A nanobody against a HigA2-like helix-turn-helix protein

The surface our nanobody covers consists of a long helix, the end of a shorter one, and a stretch of loop near the target's C-terminus. The target is a HigA2-like helix-turn-helix domain-containing protein from Pseudomonadota.

Here is the target sequence: MKNTKSVHITPVGGNVFLDLGFEPKEAALLKANSDRIISEKLAIKDSLMTELSVWIDTKKLKQAEAAEILGVTRPRVSDVINKKAFKFTIDALVDMLARTGKHVHLSVH

And here is the starting nanobody: QVQLQESGGGLVQPGGSLRLSCAASGSTISNSPMGWYRQVPGKERELVATIGVFLSPDFADSARGRFTISRGNAKNTVYLQMNNLKPEDTAVYYCWSAGHGKRYGPTWGQGTQVTVSS

Here is the predicted structure of the unmutated complex.
Amino acid sequence: MKNTKSVHITPVGGNVFLDLGFEPKEAALLKANSDRIISEKLAIKDSLMTELSVWIDTKKLKQAEAAEILGVTRPRVSDVINKKAFKFTIDALVDMLARTGKHVHLSVH
Amino acid sequence: QVQLQESGGGLVQPGGSLRLSCAASGSTISNSPMGWYRQVPGKERELVATIGVFLSPDFADSARGRFTISRGNAKNTVYLQMNNLKPEDTAVYYCWSAGHGKRYGPTWGQGTQVTVSS
Repeated sequence: MKNTKSVHITPVGGNVFLDLGFEPKEAALLKANSDRIISEKLAIKDSLMTELSVWIDTKKLKQAEAAEILGVTRPRVSDVINKKAFKFTIDALVDMLARTGKHVHLSVH
Repeated sequence: QVQLQESGGGLVQPGGSLRLSCAASGSTISNSPMGWYRQVPGKERELVATIGVFLSPDFADSARGRFTISRGNAKNTVYLQMNNLKPEDTAVYYCWSAGHGKRYGPTWGQGTQVTVSS
């Protein structure tokens, strides 16, 4: 494993595992797996935030009304509508969906 | 981005059935909540049915028990099966899809006319 002393900032699309000193083939595999996991988590959050937004829209709720039902602040509802995925965990979004009275179903394929 | 095209509308007698289709292009809809609204001239659009990604289908009271909604993900399409149609069901039916942008915003199809007449 090669460890460089120079300061290195991984650019967008770069491979942090190379910077940590992994061999190129292993670093490529680790990055591919890491990118896949990150992408899947973001897709789940996006879908959950969209489900909440659909509920708000179809029930014709104002953000303040939705916040009260969901047990969150009004800015938190705005973050859902604006898909601020980095402000939420999957657990938090599932908790919010549960408060709508709907049942969340998951299928793994 | 996503474009929605409804089909399957038409004229039907009371008690009849129609199957509406909503074919999507430009993006996959398998990870997007989908639904149907309808509009009678001079009235606001009203919700008919929704189908979620993680949530079971839901229906307006006027549709519950008579309509079903399903996905054909291999064909990137959503279906609305309408049974036991009544004159009150006469409307333009719009397909709707969410979740395709950087913020929440539904996309609408062009609509398909359903006419139920005696």

Residues are numbered sequentially along each chain, without an antibody numbering scheme, and mutations are always in the binder. Nothing here is measured in a lab: the structures are computed, and each effect is judged from the predicted interface.

At the start, CDR1 lies against the long helix, CDR2 reaches between that helix and the C-terminal stretch, and CDR3 extends toward the target's Ile81, Asn82 and Lys83. Each trial is compared with the working design, the best one so far.

We begin with isoleucine in place of Pro33, in CDR1, and it underperforms in silico. Isoleucine lies against the target's Thr50, Glu51 and Val54 just as proline does, while the binder's Tyr104 loses its packing with target Ile81. The local contacts don't explain the result; perhaps proline's compact, rigid ring positions the loop better.

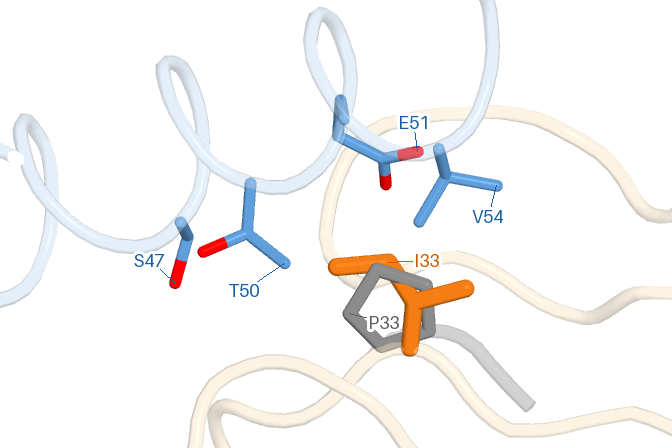
Isoleucine in place of Pro33 near target Thr50, Glu51 and Val54, with the old side chain gray, the new one orange and target residues blue. Throughout, dashed lines are the polar contacts of just the one model drawn; a bond that most other predictions lack is treated as absent in the text.

The second trial puts threonine in place of Gly52 and leucine in place of Phe54 in CDR2, and tryptophan in place of Tyr104 in CDR3. The predicted effect is strongly negative, and the binder can no longer be placed reliably. Previously, Phe54 rests against target Ser47, Leu48 and Leu106, and Tyr104 lies along the long helix, hydrogen-bonding to target Asp57. We cannot tell which mutation is responsible.

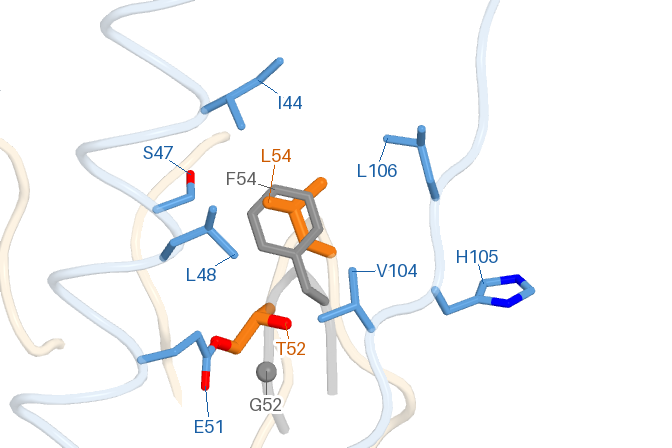
Leucine in place of Phe54 and threonine in place of Gly52, near target Ser47, Leu48, Glu51 and Leu106.

Next come threonine in place of Phe54 and, in CDR3, glutamine in place of Lys102 and histidine in place of Arg103. This variant underperforms badly in silico, with no dependable binding geometry. Small, polar threonine may cover the target's leucines poorly, but Arg103, which hydrogen-bonds to target Asn82, is replaced too, so the cause stays open.

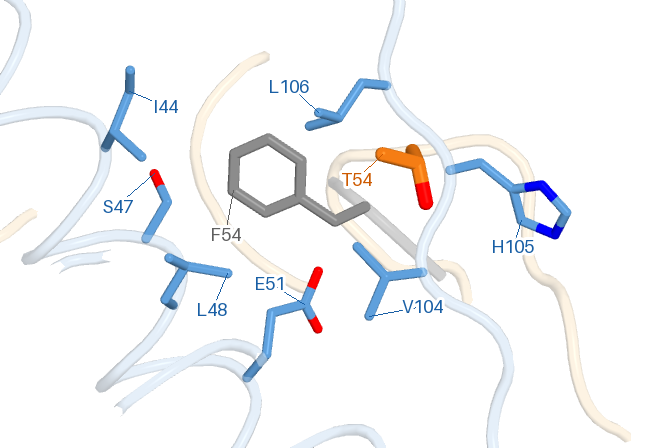
Threonine in place of Phe54, laid onto the earlier pose, near target Ser47, Leu48 and Leu106.

Proline in place of Arg103 leaves the prediction about level. Proline still touches target Asn82 but gives up arginine's hydrogen bond there and its contact with target Ile81. Meanwhile the binder's His100 gains a hydrogen bond to target Asp46, so the loop appears able to compensate. We keep the starting design.

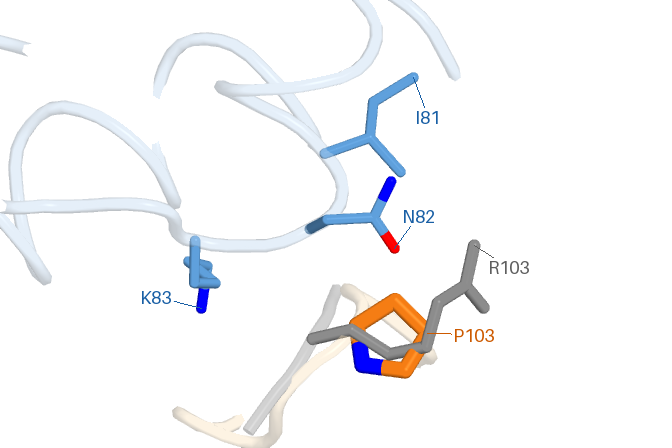
Proline in place of Arg103, beside target Ile81, Asn82 and Lys83.

For alanine in place of Lys102, the predicted effect is negative. Both side chains only graze target Asn82 and Lys83. The neighboring binder residue, Arg103, loses its hydrogen bond to Asn82, but that bond has just proved dispensable, so the contacts offer little explanation.

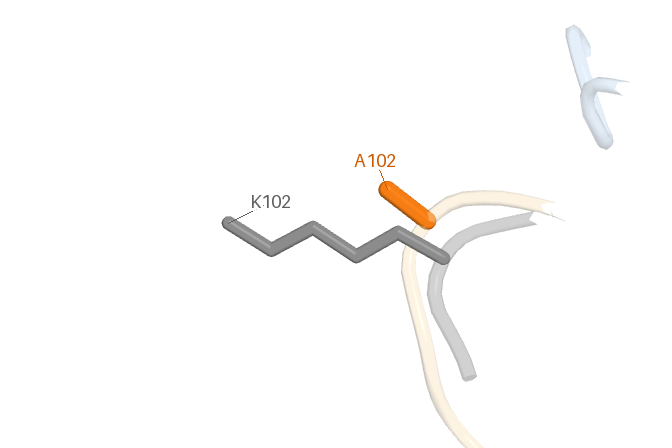
Alanine in place of the binder's Lys102, with no target residue close enough to be drawn.

Now we stay within CDR3, with lysine in place of Ala98, tyrosine in place of Arg103 and proline in place of Tyr104. Together they underperform in silico. Lys98 reaches target Thr50 and Val54 and forms a salt bridge with Asp57, but Tyr103 finds no lasting partner and Pro104 merely brushes target Lys83. Proline has neither tyrosine's hydroxyl for Asp57 nor a backbone NH to donate, and the backbone bond to target Ile81 disappears. These losses plausibly outweigh the new salt bridge.

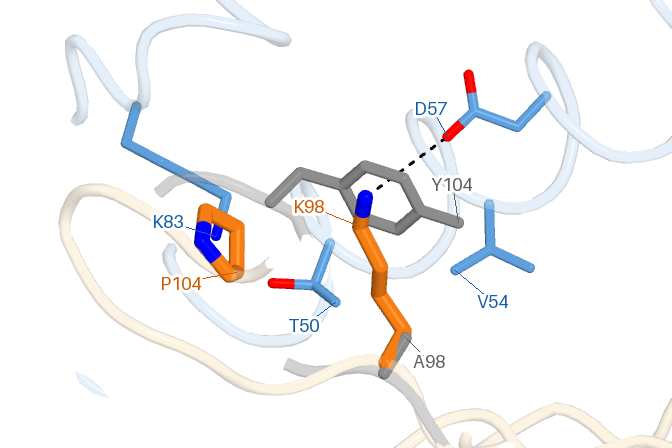
Proline in place of Tyr104 and lysine in place of Ala98, with the old binder laid onto the new pose, near target Val54, Asp57 and Lys83.

With methionine in place of Phe54, leucine in place of Ala98 and phenylalanine in place of Tyr104, the predicted effect is strongly negative. No trustworthy pose emerges. Phenylalanine lacks the hydroxyl that can bond to target Asp57, and leucine adds bulk beside target Thr50 and Val54, but neither is tested apart from the methionine.

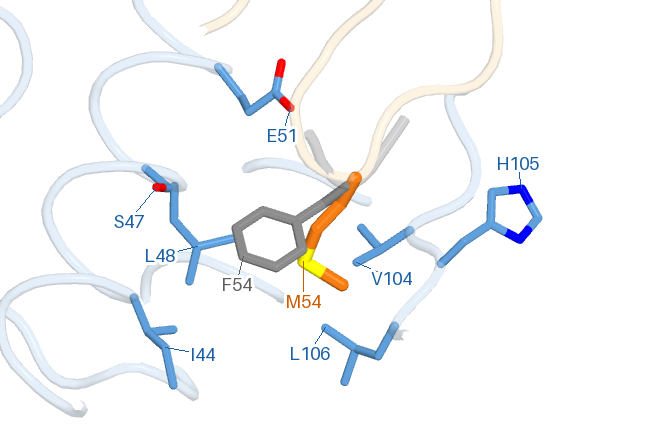
Methionine in place of Phe54, laid onto the earlier pose, near target Ser47, Leu48 and Leu106.

Histidine in place of Asn31, in CDR1, is roughly neutral in silico. A backbone hydrogen bond to target Ser47 gives way to a glancing contact, which suggests that this bond contributes little. The starting design stays.

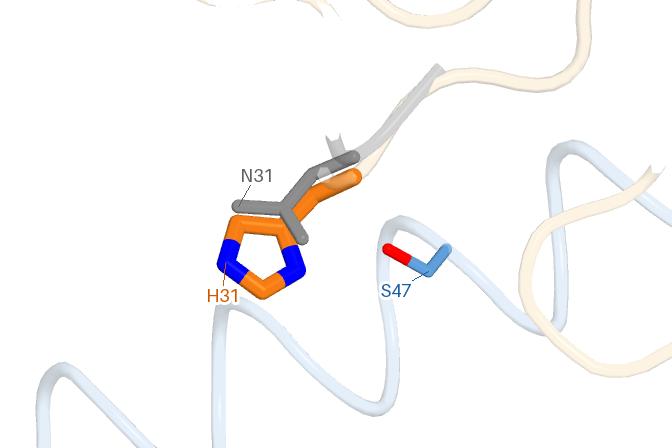
Histidine in place of Asn31, beside target Ser47.

Tyrosine in place of Gly52, in CDR2, outperforms the working design in silico. Glycine, having no side chain, hardly reaches target Glu51, whereas tyrosine lies against the target's Glu51, Val54, Trp55 and Lys102. The broad ring seems to fill vacant space between the helix and the C-terminal stretch. The binder's Phe54 also gains contact with target Leu97, and its Thr50 hydrogen-bonds to target Thr58, although a salt bridge from binder Glu44 to target Lys60 is lost. We carry Tyr52 forward.

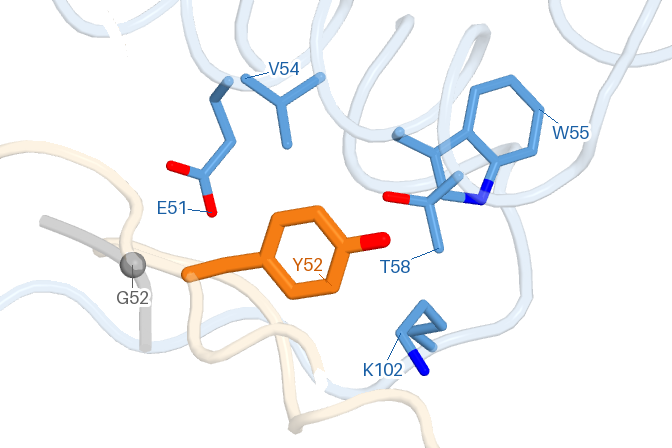
Tyrosine in place of Gly52, among target Glu51, Val54, Trp55 and Lys102.

Asparagine in place of Gly99, in CDR3, makes little predicted difference. Glycine only skims target Thr50 and Lys83, and asparagine holds no stable contact. The binder's Gly101 loses its backbone hydrogen bond to Lys83 at no evident cost, and we keep the glycine at 99.

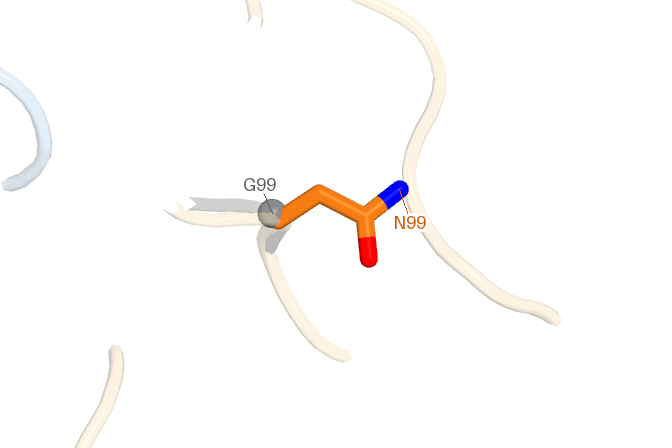
Asparagine in place of Gly99, with no target residue close enough to be drawn.

We turn to threonine in place of Ser32 in CDR1, with arginine in place of His100 and lysine in place of Pro106 in CDR3. The predicted effect is positive. Thr32 lightly touches target Thr50, where serine had no regular partner, and Arg100 exchanges histidine's hydrogen bond to target Asp46 for a faint contact with Lys83. Unlike proline, Lys106 engages the target, forming a salt bridge with Asp57, while the binder's Tyr104 regains its backbone bond to target Ile81. The charge pairing is an appealing explanation, but it is not isolated. All three mutations join the working design.

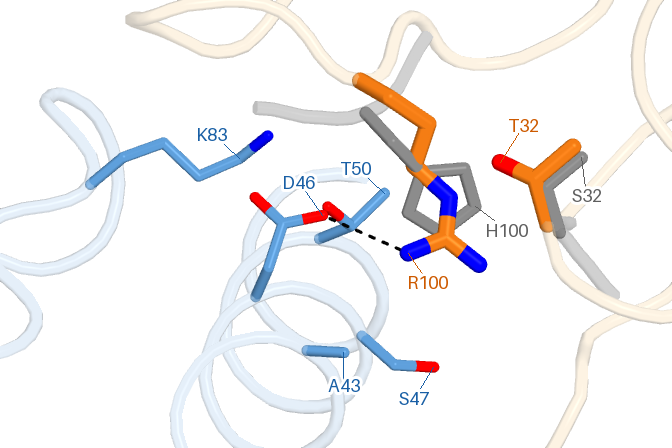
Arginine in place of His100 and threonine in place of Ser32, near target Asp46, Thr50 and Lys83.

Leucine in place of Phe54, asparagine in place of Gly99 and glycine in place of Lys102 come out about even in silico. Leu54 keeps the backbone bonds to target Glu51 and His105 and still meets Leu106, but no longer covers Ser47, Leu48 or Leu97. In CDR3, Asn99 makes a backbone bond to target Lys83, and Gly102 is as peripheral as the lysine was. Gains and losses may cancel, and none of these mutations is kept.

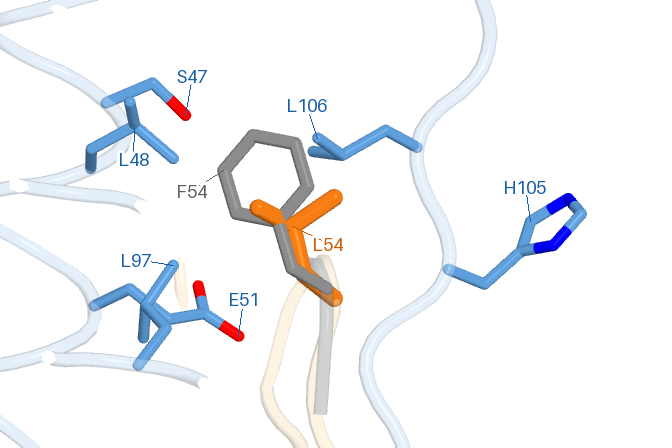
Leucine in place of Phe54, near target Leu48, Leu97, His105 and Leu106.

When we put asparagine in place of Thr50 and leucine in place of Tyr52 in CDR2, plus glutamine in place of Lys102, the variant underperforms in silico. Asn50 loses the hydrogen bond to target Thr58. Leu52 retains target Glu51 but falls short of the target's Val54, Trp55 and Lys102, while the binder's Gln102 stays at the margin. This fits a need for a large ring at position 52, though the other mutations may share the blame.

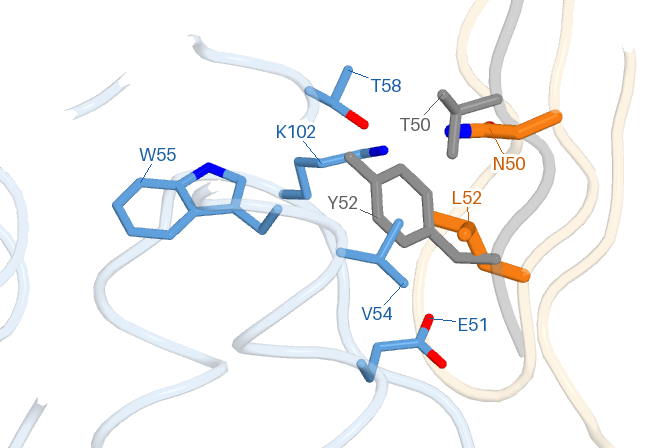
Leucine in place of Tyr52 and asparagine in place of Thr50, near target Glu51, Val54, Trp55 and Thr58.

The predicted effect of threonine in place of Arg100 is negligible. Either residue just grazes target Lys83, so arginine's charge is probably not the source of the earlier gain. Arg100 remains.

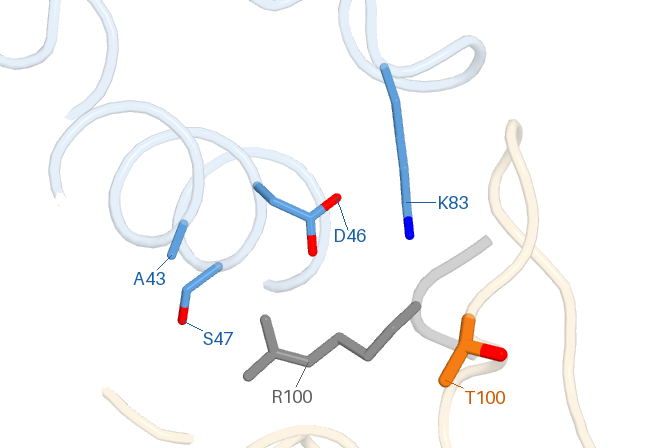
Threonine in place of Arg100, near target Asp46, Ser47 and Lys83.

Leucine in place of Pro33 underperforms severely in silico. Proline sits against target Thr50, Glu51 and Val54; with leucine, the complex has no reliable pose. Taken with isoleucine, this suggests that the site needs proline's small size, its backbone constraint, or both.

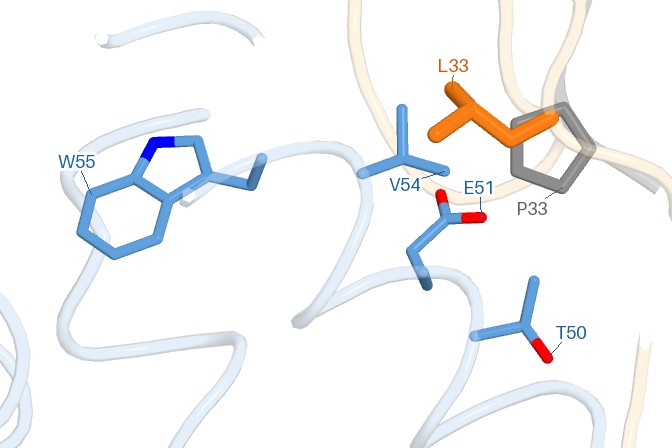
Leucine in place of Pro33, laid onto the earlier pose, near target Thr50, Glu51, Val54 and Trp55.

Leucine in place of Phe54, this time alone, leaves the prediction essentially unchanged. Contacts with target Ser47, Leu48 and Leu97 go again, while those with Glu51 and Leu106 and the backbone bonds to Glu51 and His105 remain. The aromatic ring thus looks optional, at least with Tyr52 present, and we keep Phe54.

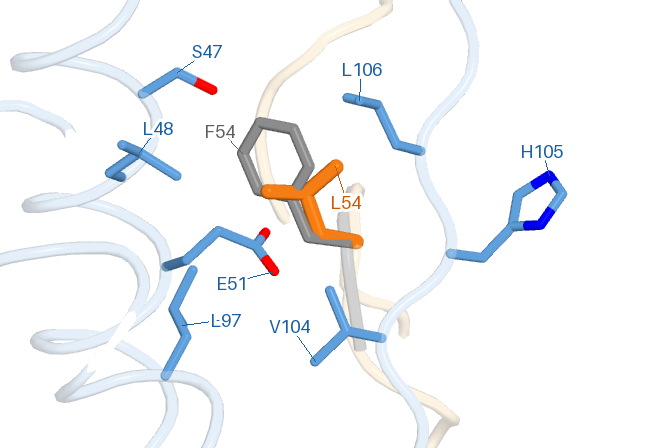
Leucine in place of Phe54, near target Leu48, Glu51, His105 and Leu106.

The best design therefore carries Thr32, Tyr52, Arg100 and Lys106. It far outperforms the start in silico, and its interface is predicted with confidence.

Its sequence is: QVQLQESGGGLVQPGGSLRLSCAASGSTISNTPMGWYRQVPGKERELVATIYVFLSPDFADSARGRFTISRGNAKNTVYLQMNNLKPEDTAVYYCWSAGRGKRYGKTWGQGTQVTVSS

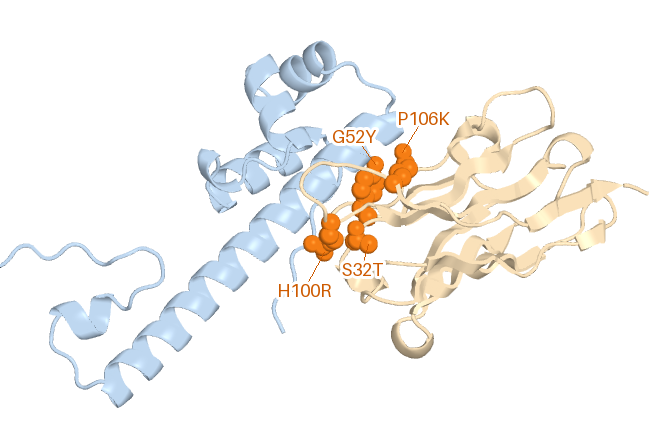
The final complex, with the target pale blue, the binder pale orange and the side chains that differ from the start as orange spheres.

So what does this target want from a binder? The predictions favor a large aromatic residue at binder position 52, against target Val54 and Trp55, and proline at 33, against the long helix. They favor a hydrophobic side chain at 54, either phenylalanine or leucine, in a CDR2 whose backbone bonds to target Glu51, His103 and His105. The binder's Leu55 adds hydrophobic contact, and its Asp58 pairs with target Lys59 and Lys102, though neither is varied here.

In CDR3, the predictions favor tyrosine at 104 and lysine at 106, both engaging target Asp57, although these positions are only changed alongside others. Binder positions 31, 99, 100 and 103 tolerate the single mutations tried. The things to avoid are isoleucine or leucine at 33, alanine at 102 and, more tentatively, shrinking Tyr52 or replacing Tyr104.